Engineer: The binder covers a largely helical, partly hydrophobic surface of a Tc1-like transposase DDE domain-containing protein.

The target sequence is: MEAVLDTYALPYDACRPVICFDEKSYQMLDHVRDPLPPVPGHPARVDHEYKRCGTVNFFVAFEPLMGQRTVTVTERRGNAEFAAQLQALDVRYAAADRIVLVLDQLSTHSPAALYQHLPAEEARRLSRRFEWVHTPKHASWLNMAELEWSVLQRQCLGQRLASVDAVEAELLAWETDRNARSVRANWQFSISAARDKLKRHYRCDE

The starting minibinder, 77 residues long, is: YNVDPSDSVFINMFIGFFDVEEGKTPEESADFLREYGAFDKLQELIAKYPDEVFKEYYRENFGEDSPELNSFLRDYR

Analyst: That surface includes target L5, Y8 and A9, the region around W141, and a stretch from L147 to R154. Binder helix 1 reaches all three, while helices 2 and 3 meet W141 and helix 4 meets the last stretch. The structures here are predicted, and the binding outcomes are computed from them rather than measured.

Engineer: Will the target be bound less tightly after F17A?

Analyst: Yes, less tightly, by prediction. F17, in binder helix 1, rests against target W141. With alanine there is no reliable pose to inspect, but a methyl group probably cannot replace a ring against tryptophan. The start remains the running best.

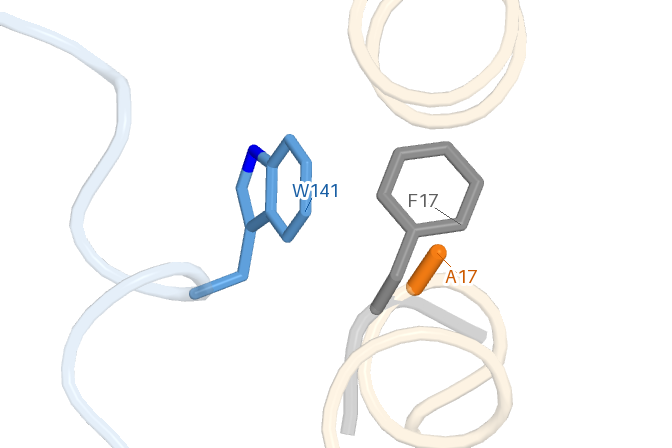
F17A is laid onto the earlier pose beside target W141, with the old side chain gray, the new one orange and the target blue. Here and below, any dashes link polar atoms that lie close in one sampled model; the description keeps to bonds found in a majority of the models.

Engineer: Does the F10V variant retain less affinity than the running best?

Analyst: Yes, it is predicted to retain far less. Binder F10, also in helix 1, lies against target L5, Y8 and A9. The variant's placement is uncertain, but valine is short and a poor helix former, so it may leave that patch uncovered. F10 stays.

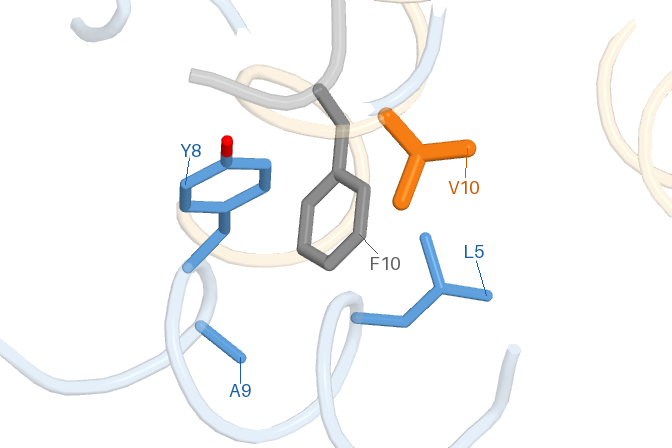
F10V is shown with target L5, Y8 and A9.

Engineer: Would F10L be a step backward?

Analyst: Yes, predicted binding worsens, so F10 stays again. No dependable pose emerges. Leucine is hydrophobic and suits a helix, which may explain why it costs less than valine, but the patch at target L5, Y8 and A9 seems to prefer phenylalanine's broad face.

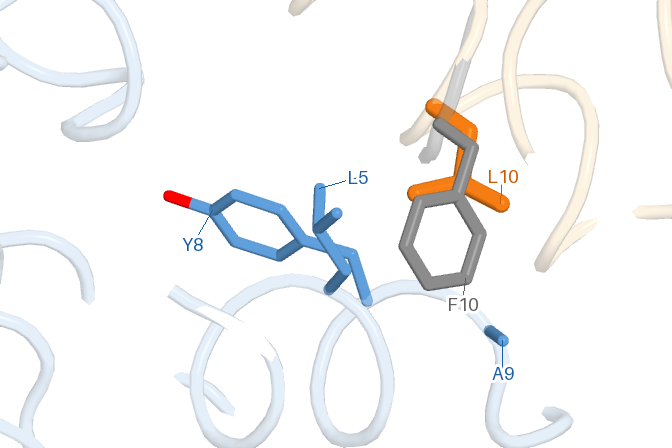
F10L is shown with target L5, Y8 and A9.

Engineer: I'm curious whether V20Q leaves the target bound more firmly.

Analyst: Yes, far more firmly in the model. Binder V20, in helix 1, makes no consistent contact, whereas glutamine reaches target W141. Its extra length plausibly helps, even though binder A38 loses W141 and binder E64 loses its salt bridge to target R154. This becomes the running best.

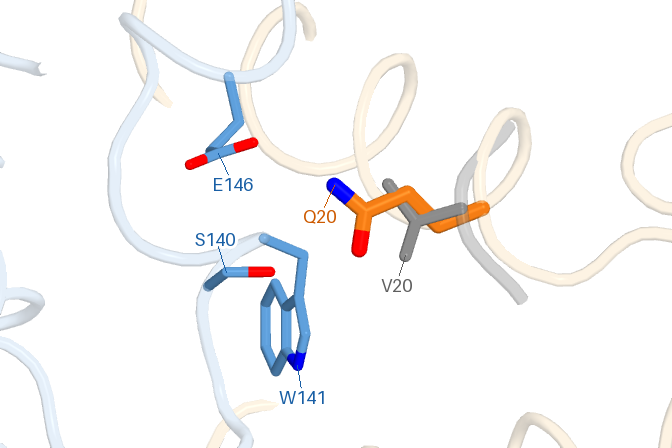
V20Q is shown with target S140, W141 and E146.

Engineer: What would you anticipate from I15Y with F62Q?

Analyst: A large predicted decline, so neither is kept. Binder I15, in helix 1, only grazes target L147, while F62, in helix 4, covers target L147, S150, V151 and R154. The variant cannot be placed reliably. Losing that ring is a plausible cause, but the bulky tyrosine could also contribute.

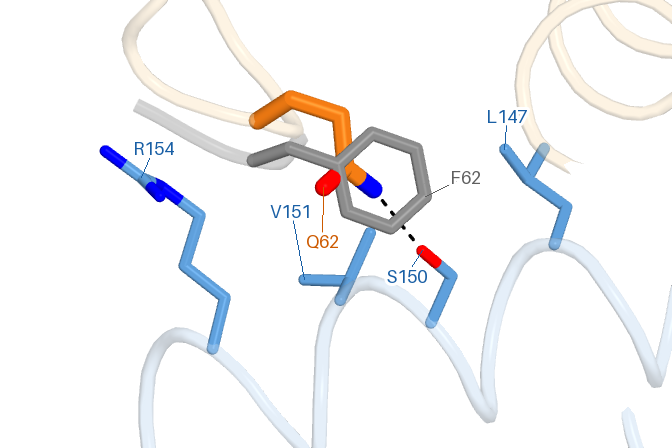
F62Q is shown with target L147, S150, V151 and R154.

Engineer: Does the variant with D4P and P26S represent an improvement?

Analyst: Yes, a predicted improvement, and both carry forward. Binder loop residue D4 has no lasting contact, but proline there settles against target F189, as does binder N2. Position 26, in helix 2, has no regular partner before or after. A rigid, nonpolar proline may suit F189, though neither mutation is tested alone.

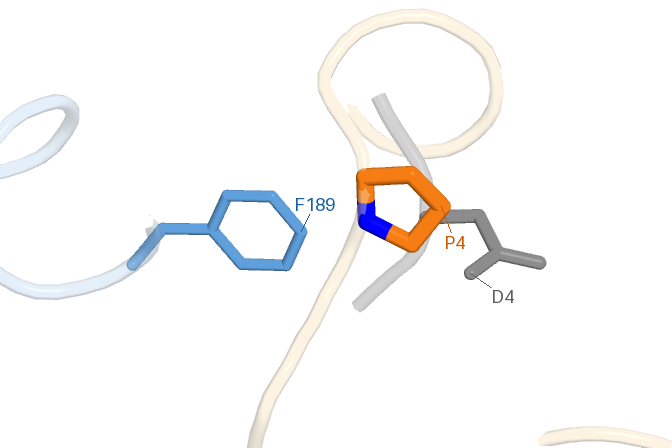
D4P is shown with target F189.

Engineer: Will the target be bound less tightly after S6N?

Analyst: No, about equally tightly, as modelled. Binder S6, in helix 1, just brushes target L65. Asparagine's amide hydrogen-bonds to the backbone of target Y8, A9 and L10, but binder N2 and P4 lose F189. The gain and loss may cancel, and the running best is unchanged.

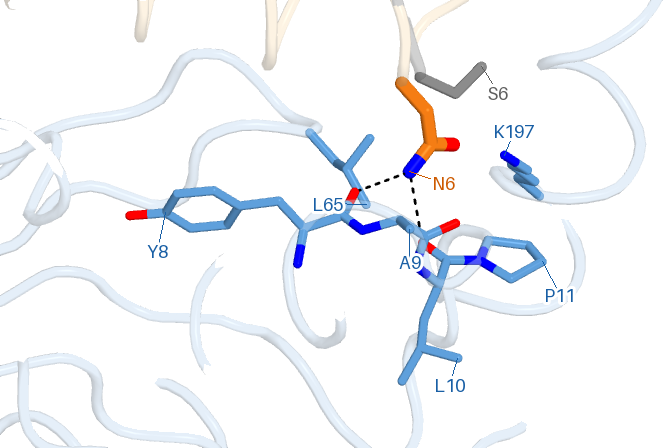
S6N is shown with target Y8, A9, L10, P11, L65 and K197.

Engineer: Does the variant with L33I and F62H retain less affinity?

Analyst: Yes, far less is expected, and both are dropped. Binder L33, in helix 2, sits against target W141, and F62 covers the stretch around target V151. Isoleucine changes the branching, and histidine is smaller and more polar than phenylalanine. Either could spoil the fit, and there is no trustworthy pose to consult.

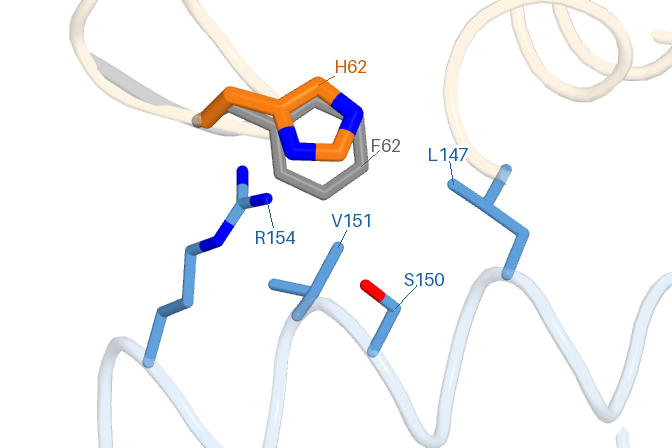
F62H is laid onto the earlier pose beside target L147, S150, V151 and R154.

Engineer: Would P5I with E64W be a step backward?

Analyst: Yes, computed binding worsens, so neither stays. Binder position 5, in helix 1, trades target F189 for L65, and binder N2 and P4 lose F189 too. At loop position 64, tryptophan lies against target R154, which glutamate hardly reaches. Losing F189 may outweigh the new packing, but the two mutations' effects cannot be separated.

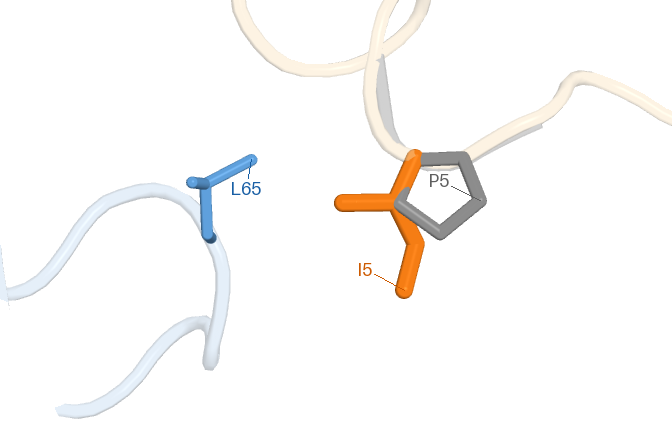
P5I is shown with target L65, the old binder laid onto the new pose.

Engineer: I wonder whether S6N together with F32I leaves the target bound more firmly.

Analyst: Yes, more firmly by prediction, and both join the running best. Binder N6 again bonds to the backbone of target Y8, A9 and L10. In helix 2, I32 only skims target W141, where F32 packs against it. Binder Q20 gains hydrogen bonds to target S140 and the W141 backbone, binder F10 regains target L5, and binder P4 loses F189. Since S6N alone changes little, F32I appears to matter, independently or in partnership. Perhaps the smaller side chain lets Q20 settle.

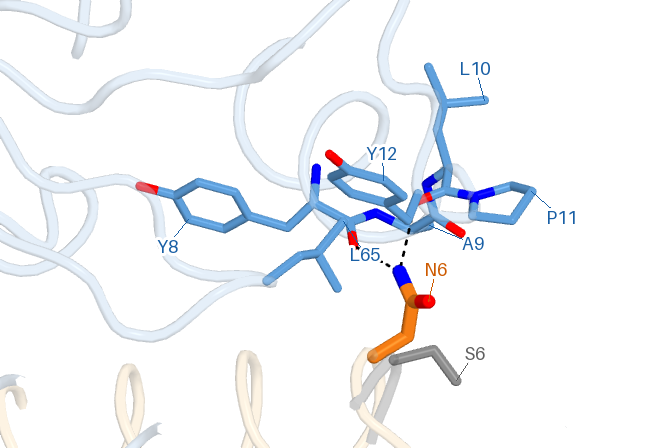
S6N is shown with target Y8, A9, L10, P11, Y12 and L65.

Engineer: What outcome would you anticipate from G37L?

Analyst: A steep decline in predicted binding, so glycine stays. Binder G37 sits in a loop, lightly touching target M1 and L5. Leucine finds no stable contact, and binder Y36 loses target E2. The loop may need glycine's small size or its unusual backbone angles.

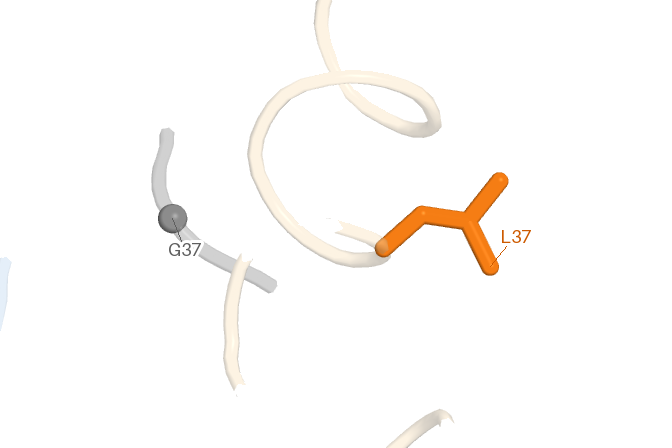
G37L is shown with the old binder laid onto the new pose and no target residue near enough to draw.

Engineer: Is the variant with N6T and F10Y an improvement?

Analyst: No, a predicted regression, and neither is kept. Threonine loses binder N6's backbone hydrogen bonds, leaving only glancing contacts. Tyrosine still lies against target Y8 and A9 and bonds to the backbone of L5 and A9, but gives up F10's packing on L5. The new bonds apparently fail to cover the losses, though either mutation could be responsible.

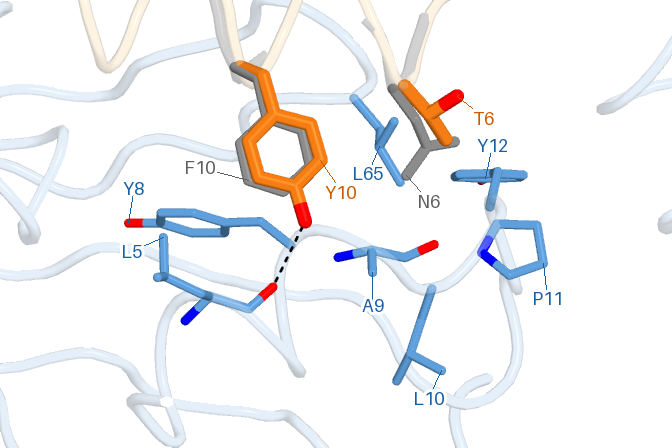
N6T and F10Y are shown with target L5, Y8, A9, L10, P11, Y12 and L65.

Engineer: Will the target be bound less tightly after F10H and Q20K?

Analyst: Yes, far less tightly in the prediction, so both are discarded. Histidine keeps target Y8 and A9 but loses L5. Lysine forms a salt bridge with target E146 in place of glutamine's contacts with S140 and W141, and binder A38 also loses W141. The bridge seems insufficient compensation, but the blame cannot be divided.

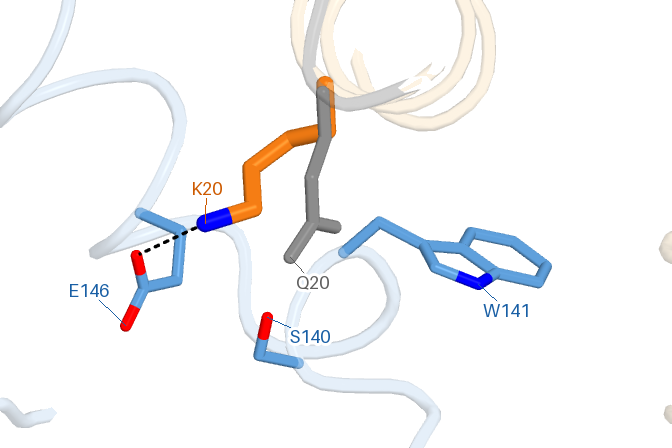
Q20K is shown with target S140, W141 and E146.

Engineer: Does the Q20H variant retain less affinity than the running best?

Analyst: No, its predicted affinity is about the same. Histidine keeps the hydrogen bond to target S140 and the packing on W141. The bond to the W141 backbone goes, while binder I32 gains packing on that tryptophan. Histidine seems able to do much of glutamine's job, but the running best keeps Q20.

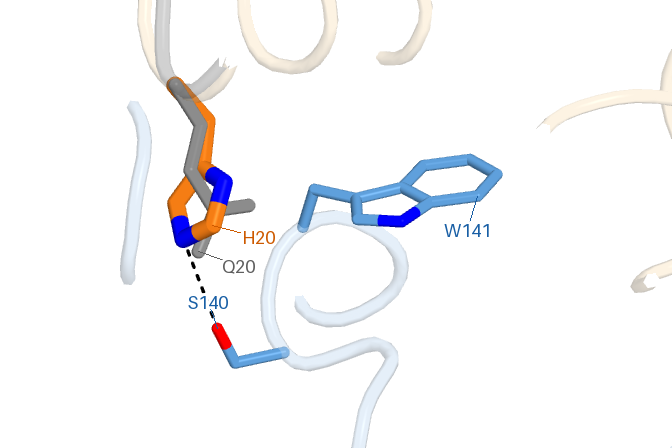
Q20H is shown with target S140 and W141.

Engineer: Would V3W with L33D be a step backward?

Analyst: Yes, modelled binding worsens greatly, and neither carries forward. Binder loop residue V3 scarcely meets target F189, while L33 lies against W141. The variant's binding arrangement is unresolved. Burying a charged aspartate beside tryptophan is probably costly, although the added bulk at position 3 may also hurt.

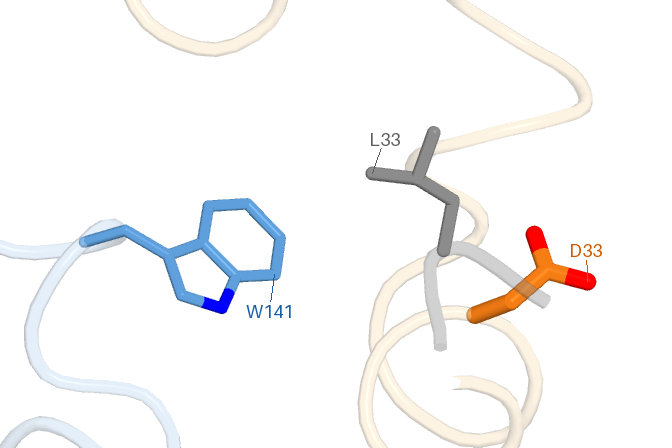
L33D is laid onto the earlier pose beside target W141.

Engineer: Which design comes out best overall?

Analyst: The one carrying D4P, S6N, V20Q, P26S and F32I. It is predicted to bind far better than the start, with a confidently modelled interface.

Its sequence is: YNVPPNDSVFINMFIGFFDQEEGKTSEESADILREYGAFDKLQELIAKYPDEVFKEYYRENFGEDSPELNSFLRDYR

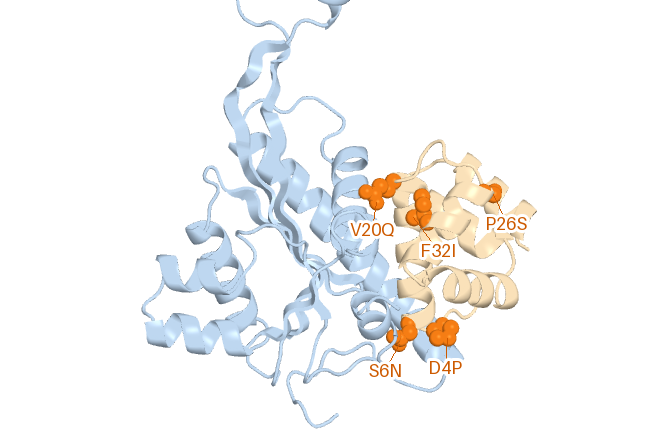
The final complex is shown with the target pale blue, the binder pale orange and the side chains that differ from the start as orange spheres.

Engineer: What does this target want from a binder?

Analyst: The predictions favor hydrophobic packing supported by hydrogen bonds. Binder M13, F17, L33, Y36 and A38 surround target W141, with glutamine or histidine at position 20 reaching both W141 and S140. Binder V9, F10 and M13 cover the patch around target Y8, and phenylalanine fares best among the residues tried at position 10. Binder F62 covers target L147, S150, V151 and R154, with D19 and N61 adding polar contacts nearby.

They also favor asparagine at binder position 6 when paired with isoleucine at 32, proline near target F189, and glycine at 37. They argue against shrinking F10 or F17 and against bulk at 37. Less certainly, because the evidence comes from paired mutations, they disfavor polar replacements for F62, aspartate at 33 and lysine at 20.